Mutating a minibinder against a Kordiimonas DUF1801 protein

The target is a DUF1801 domain-containing protein from Kordiimonas.

Target sequence: MTIKPETVSAIMPAGFSTAVDKFLAALTHPRMADINVVRQPILAAHEELTEQVKWNAPSFCIDGDDRITMRLQPKAQVQVILHCGARAKTREGFSFDDPDRLARWIKPDRGVVDFRDQEDIATKQNAFACLVRRWAIATR

Starting binder sequence: MVNYNKIFYSHLEDLLKKGISARDLMEKYGFSPEEREDFIDFLFFMLEDIEGIPEELLEELKAQ

Predicted structure:
């Protein structure tokens, strides 16, 4: 038997949004395939995550609060922002470990992961999936 | 949907040099009250990543 048993695609997490799919289909961006590859582990990070379009990019919410937001401008940029809201104060005592240093941390609850190209995505993908899963749990 | 990114990058240098304020931009582009709230959140989101951002600019945005 040579068929890979990966049925993960058949068990899709909640939160796939027709609105986000339509937005991306209409978006002019030179790295659309990269955007969708990065989007997948974020959607899989937690079953309660949902996605919406915010500020010309996919944004991922728990209980209606944005926690993970992509940044796709200017030009060919593909970034993922781990955050607790635009004006939220850092929770007292909050800390979060990024052992692989995937993100640049501006403050304890705001980190930026940059994906330079397809090879960079492939290199980071497993650690990134773990990071966003842990982030979704930590900021729930 | 208002393209906040286009406005931001068109005016970023003036924002950083205090040549224009967030209030000036919202008036210039005729933002609705909902768009003003959303734009302020967007500016916080964008400006916190910029190294060397004037702290006064962030404080001004908090006062909005």
């Amino acid at each position: 038997m040579t068929i890979k048993p990966e049925t993960v695609s058949a068990i899709m997490p909640a939160g796939f949004s027709t609105a986000v799919d339509k937005f991306l289909a209409a978006l002019t961006h030179p790295r659309m395939a990269d955007i969708n590859v990065v989007r997948q582990p974020i959607l899989a990070a937690h079953e309660e995550l949902t996605e919406q379009v915010k500020w010309n990019a996919p944004s991922f919410c728990i209980d209606g609060d944005d926690r993970i937001t992509m940044r796709l401008q200017p030009k060919a940029q593909v970034q993922v922002i781990l955050h607790c809201g635009a004006r939220a104060k850092t929770r007292e005592g909050f800390s979060f470990d990024d052992p692989d240093r995937l993100a640049r941390w501006i403050k304890p609850d705001r980190g930026v992961v940059d994906f330079r190209d397809q090879e960079d995505i492939a290199t980071k993908q497993n650690a990134f999936a773990c990071l966003v899963r842990r982030w979704a749990i930590a900021t729930r | 949907m208002v393209n906040y990114n286009k406005i931001f990058y068109s005016h970023l240098e003036d924002l950083l040099k205090k040549g224009i304020s967030a209030r000036d931009l919202m008036e210039k582009y005729g933002f609705s009250p909902e768009e003003r709230e959303d734009f302020i959140d967007f500016l916080f989101f964008m400006l916190e990543d910029i190294e060397g951002i004037p702290e006064e600019l962030l404080e001004e945005l908090k006062a909005q």

All structures and binding outcomes here are computational estimates, and none has been measured.

1. The first candidate is D41F+M46G, both in binder helix 3. D41 lies against target W55 and A86 and forms a salt bridge with R87, while M46 touches target R71. The pair is predicted to impair binding, so the starting design remains the reference. The binder docks differently, with F41 against target W55, H83, G85 and R110 and the G46 backbone hydrogen-bonded to target N56. Losing the salt bridge or loosening the helix with glycine could be responsible.

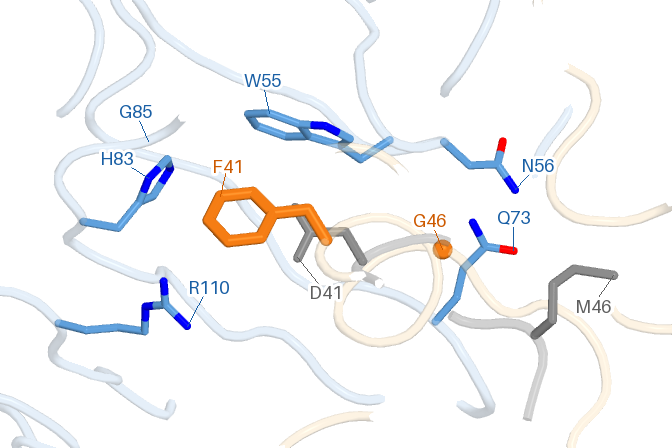
D41F+M46G near target W55, N56, H83 and R110, with the old binder laid onto the new pose, old side chains gray, new ones orange and target residues blue. These views use one predicted model apiece and draw its polar contacts as dashes; a bond that most other predictions lack is treated as absent in the text.

2. G19K+F31L changes two loop residues that have no stable contact with the target. This candidate comes out ahead in the prediction and becomes the reference. Neither new residue engages the target, and binder E37 loses its salt bridge to target R87, so the contacts do not explain the gain.

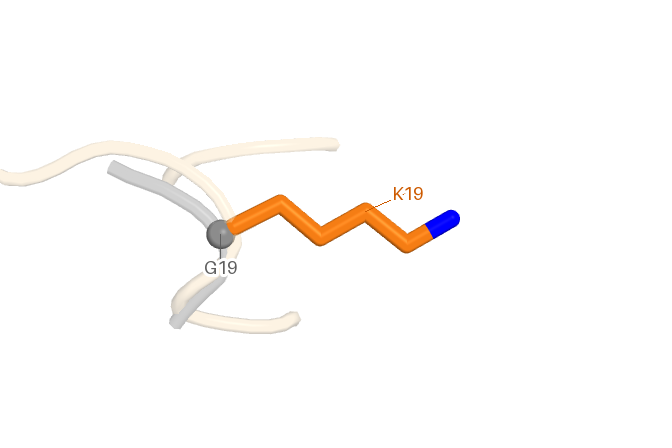
G19K, with no target residue near enough to draw.

3. In Y4M+E48W, the tyrosine being replaced rests on target W55, and the glutamate pairs with target K107 and R110. The candidate underperforms in silico and is dropped. M4 still touches W55 and adds a backbone hydrogen bond to target N56, while W48 lies across target R87, A88, K107 and R110 without salt bridges. Binder N5 also loses its hydrogen bonds to W55 and N56, so the cost could arise at either site.

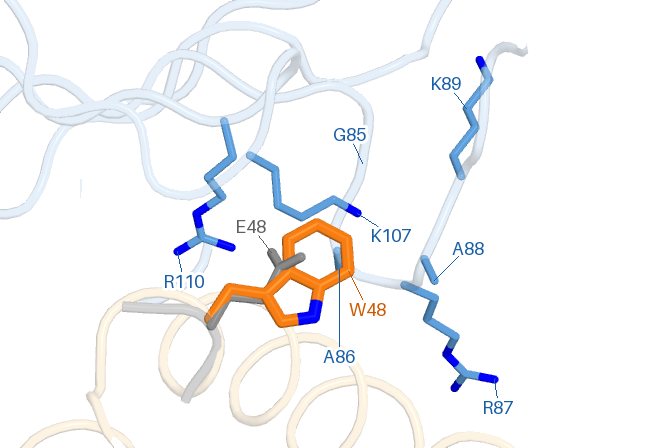
E48W beside target R87, A88, K107 and R110.

4. D38G+F42L+E48D alters helix 3, where D38 hydrogen-bonds to target W55, F42 presses against the same tryptophan, and E48 pairs with target K107 and R110. The prediction puts it behind the reference, which stands. G38 has no stable contact, L42 retains W55, and D48 reaches only R110. Binder Y4 also leaves W55. A looser fit around that tryptophan is a plausible cause, although the mutations cannot be separated.

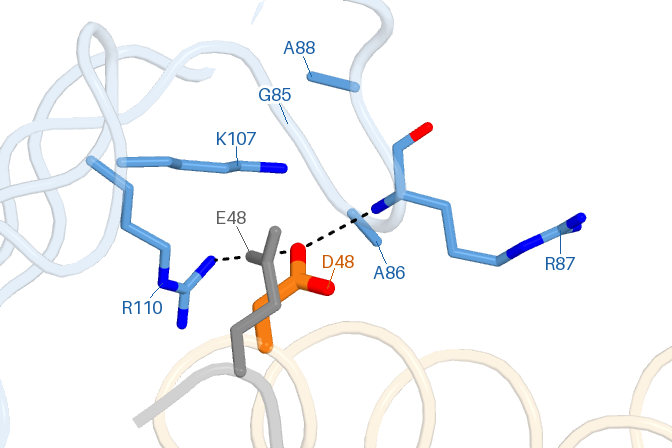
E48D beside target R87, K107 and R110.

5. M46E replaces the methionine lying against target R71. On its own, it is predicted to improve binding, and it is carried forward. E46 forms a salt bridge with R71. Matching the arginine's positive charge apparently outweighs the contacts lost elsewhere, including the hydrogen bond from binder N5 to the backbone of target W55.

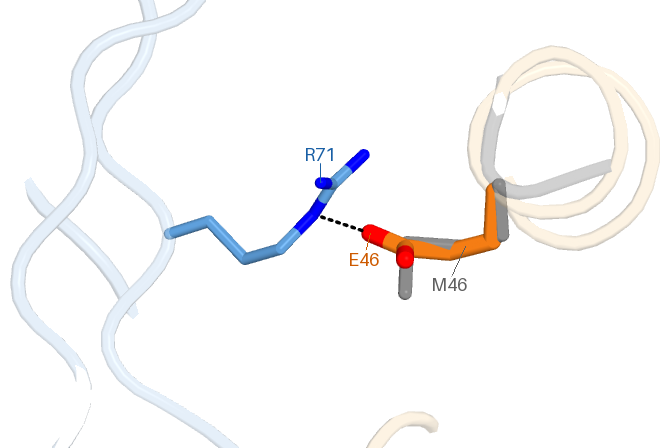
M46E beside target R71.

6. I40V trims a methylene group from a helix 3 residue that only grazes target R87. Predicted binding is essentially unchanged, and the reference keeps I40. Valine grazes the same arginine, suggesting that the extra carbon contributes little here.

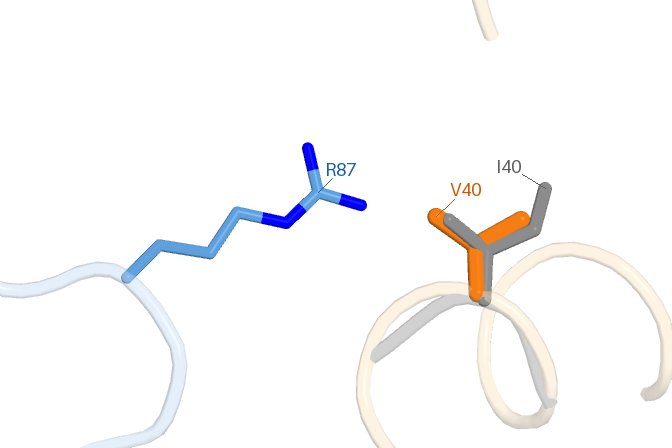
I40V beside target R87.

7. Next comes D49W+I53V+L58Y. D49 forms salt bridges with target R71 and R110, whereas I53 in a loop and L58 in helix 4 have no lasting target contact. The candidate outperforms the reference in silico and replaces it. W49 lies against target R71, Q79 and V112, while V53 and Y58 stay off the interface. The backbones of binder V2 and Y4 also gain hydrogen bonds to target N56. The broad indole ring probably covers this partly nonpolar patch better than aspartate, though the other mutations may help indirectly.

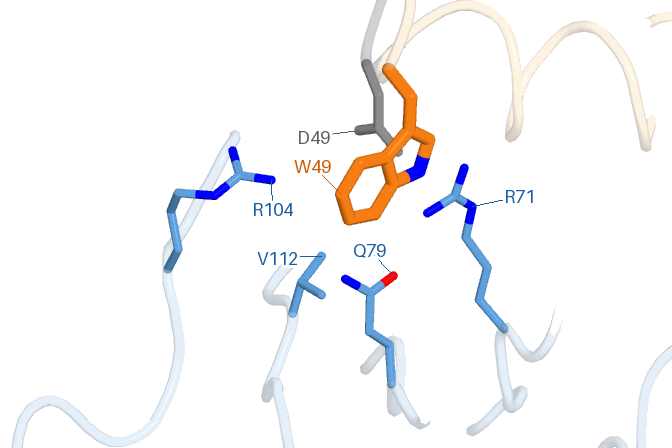
D49W near target R71, Q79, R104 and V112, with the old binder laid onto the new pose.

8. Y9S+I40W+W49Q changes a tyrosine touching target P74, an isoleucine touching target R87, and the tryptophan covering target R71, Q79 and V112. It comes out far behind in the prediction and is discarded. S9 loses P74, W40 merely brushes R87, and Q49 keeps only R71. Removing aromatic surface at positions 9 and 49 likely costs packing that the added bulk at 40 does not restore.

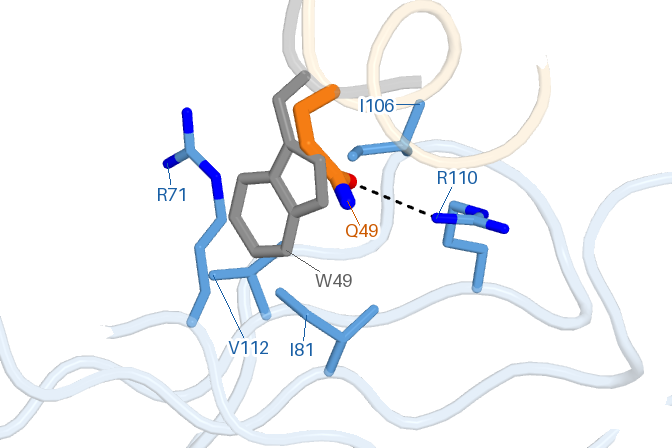
W49Q near target R71, I81, I106, R110 and V112, with the old binder laid onto the new pose.

9. In Y9F+I40F+E46K, the original residues respectively touch target P74, touch target R87 and form a salt bridge with target R71. The combination is predicted to impair binding severely, leaving the reference in place. F9 retains P74 and F40 skims R87, but K46 gives up the salt bridge and hydrogen-bonds to the backbone of target Q73. Given candidate 5, placing a positive charge near R71 is the leading suspect, although it is not tested alone.

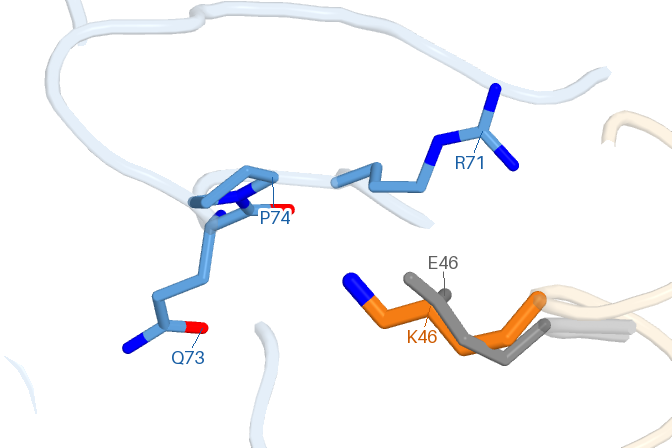
E46K beside target R71, Q73 and P74.

10. N3S+N5Y+D41E spans the binder's N-terminal region and helix 3. N3 lightly touches target N56 and Q73, N5 hydrogen-bonds to N56 and rests on Q73, and D41 contacts target W55 and A86 while pairing with R87. This candidate comes out ahead in the prediction, and all three mutations are kept. S3 remains marginal, but Y5 spreads over target N56, Q73 and P74. E41 keeps the old packing, pairs with target K54 in place of binder D38, and hydrogen-bonds to W55, as D38 now does too. Both the added ring and glutamate's longer reach may contribute.

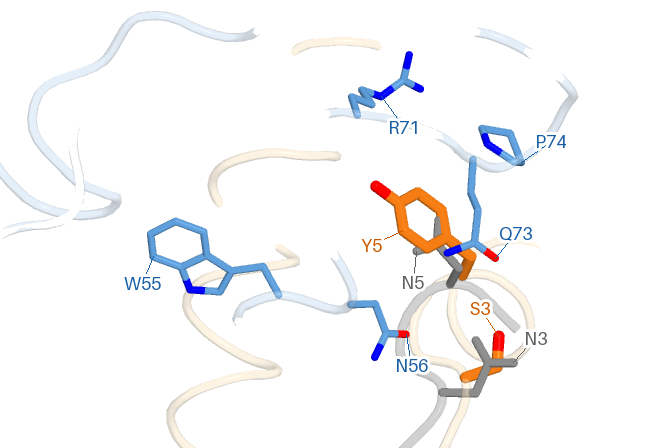
N3S+N5Y near target W55, N56, Q73 and P74.

11. E48Y replaces a glutamate that now lies against target R110 and forms a salt bridge with it. The candidate draws level in silico, so E48 stays. Y48 contacts target I106 instead, and binder W49 loses target Q79. New packing may offset these losses, or the salt bridge may simply matter little.

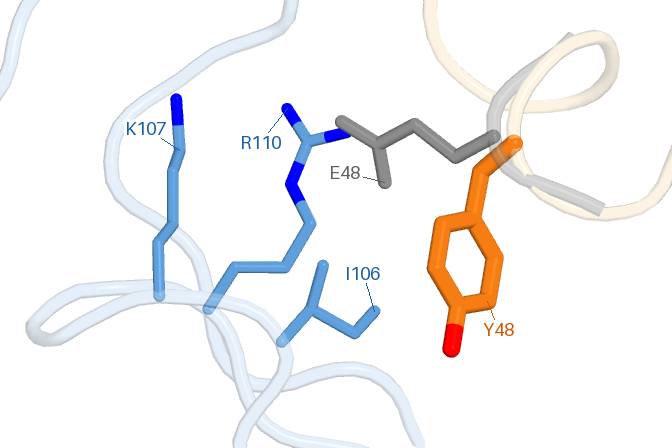
E48Y beside target I106, K107 and R110.

12. S3G+F45T changes a serine that just reaches target N56 and a phenylalanine seated among target W55, H83, G85, A86 and R110. It underperforms in silico and is not retained. G3 brushes N56 as before, but T45 holds only A86. The likeliest explanation is that a small, polar threonine cannot fill the space occupied by the ring.

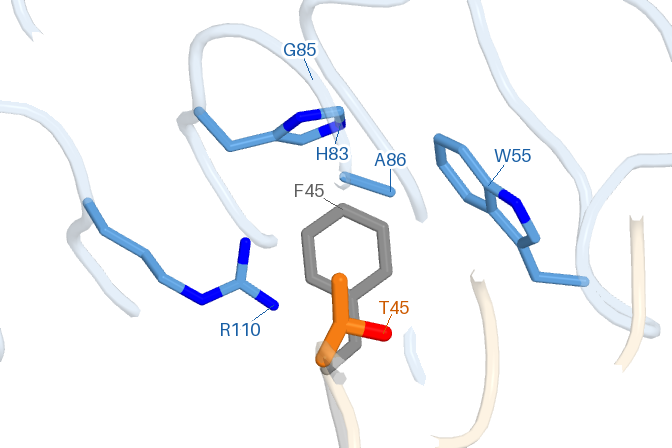
F45T among target W55, H83, G85, A86 and R110.

13. Y4F+Y5Q+E46Q acts on helices 1 and 3. Y4 contacts target W55 and N56, Y5 covers target N56, Q73 and P74, and E46 pairs with target R71. The candidate falls far behind in the prediction and is set aside. No reliable bound arrangement emerges, so its contacts cannot be read. Losing the ring at 5 and the charge at 46 could plausibly weaken neighboring anchors together.

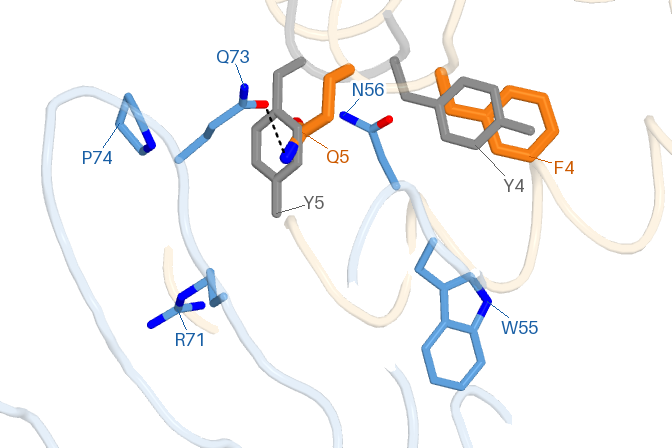
Y4F+Y5Q with target W55, N56, R71, Q73 and P74.

14. E37L removes a helix 3 glutamate that, in the current reference, forms a salt bridge with target R87. Predicted binding hardly moves, and the reference is unchanged. L37 makes no stable target contact, which suggests that this ion pair is dispensable, as solvent-exposed ones often are.

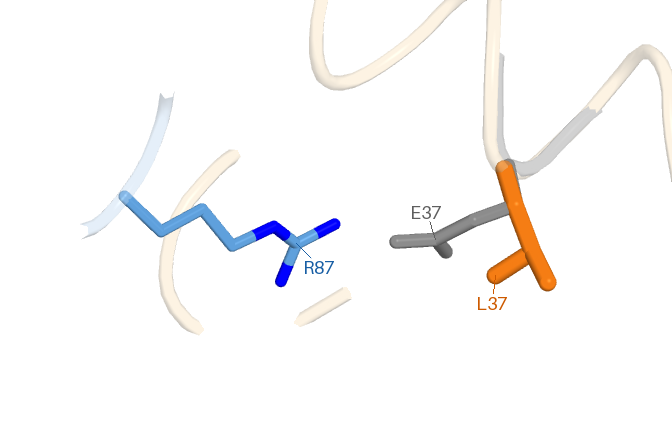
E37L with target R87.

15. F42P substitutes a phenylalanine within helix 3 that leans on target W55. This single mutation is predicted to impair binding greatly and is rejected. The binder can no longer be placed on the target with confidence. Proline removes the aromatic ring and lacks the backbone NH needed for helical hydrogen bonding, so it probably distorts the helix carrying much of the interface.

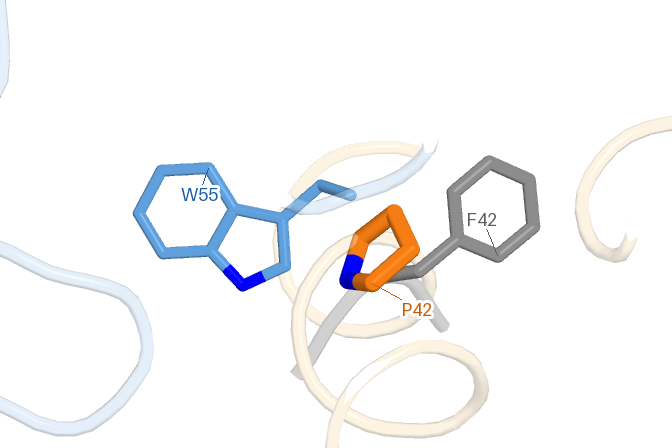
F42P beside target W55, with the variant laid onto the earlier design's pose.

16. E46M+W49D restores two starting residues, replacing the glutamate paired with target R71 and the tryptophan on target R71, Q79 and V112. It underperforms by a wide margin in silico, and the reference stands. M46 touches R71, while D49 pairs with target R71 and R110 and contacts I106. Binder Y5 also loses target P74. In line with candidates 5 and 7, this surface appears to prefer an acid at 46 and a large ring at 49.

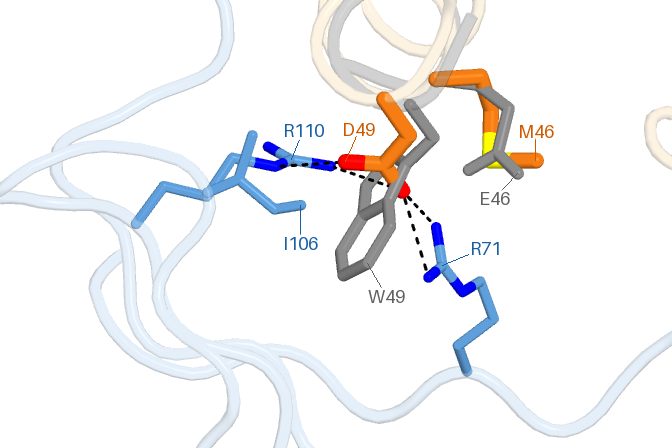
E46M+W49D near target R71, I106 and R110, with the old binder laid onto the new pose.

The best design overall is candidate 10, which accumulates N3S+N5Y+G19K+F31L+D41E+M46E+D49W+I53V+L58Y. It comes out far ahead of the starting design in the prediction, and its interface is modelled with confidence.

Final binder sequence: MVSYYKIFYSHLEDLLKKKISARDLMEKYGLSPEEREDFIEFLFFELEWIEGVPEELYEELKAQ

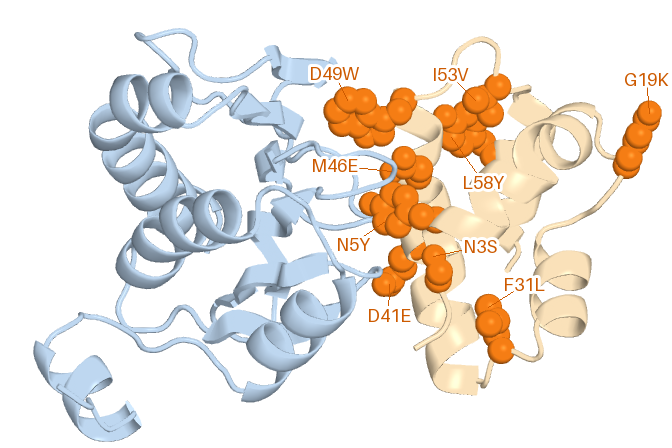
The final complex, with the target pale blue, the binder pale orange and side chains that differ from the start as orange spheres.

The predictions favor a binder that presents both aromatic and acidic side chains from an intact helix 3. The clearest preference is for glutamate at binder position 46, opposite target R71, since that gain appears with a single mutation. Combined mutations also point to tryptophan at 49, over target R71, Q79 and V112, and phenylalanine at 45, among target W55, H83 and R110.

In the favored arrangement, binder Y4, F42 and F45 surround target W55, while binder D38 and E41 hydrogen-bond to it and E41 also reaches target K54. The binder's N-terminal backbone hydrogen-bonds to target N56, and its tyrosines at 5 and 9 cover the patch around target Q73 and P74. Binder positions 37, 40 and 48 look more permissive, accepting leucine, valine and tyrosine, respectively, with little predicted change.

The predictions argue against proline within helix 3 and, less directly, against removing or reversing the charge at 46 or exchanging the rings at 5, 45 and 49 for smaller polar side chains. Salt bridges appear to differ in value: the one from binder position 46 to target R71 is worth preserving, whereas the one from position 37 to target R87 can go at little predicted cost.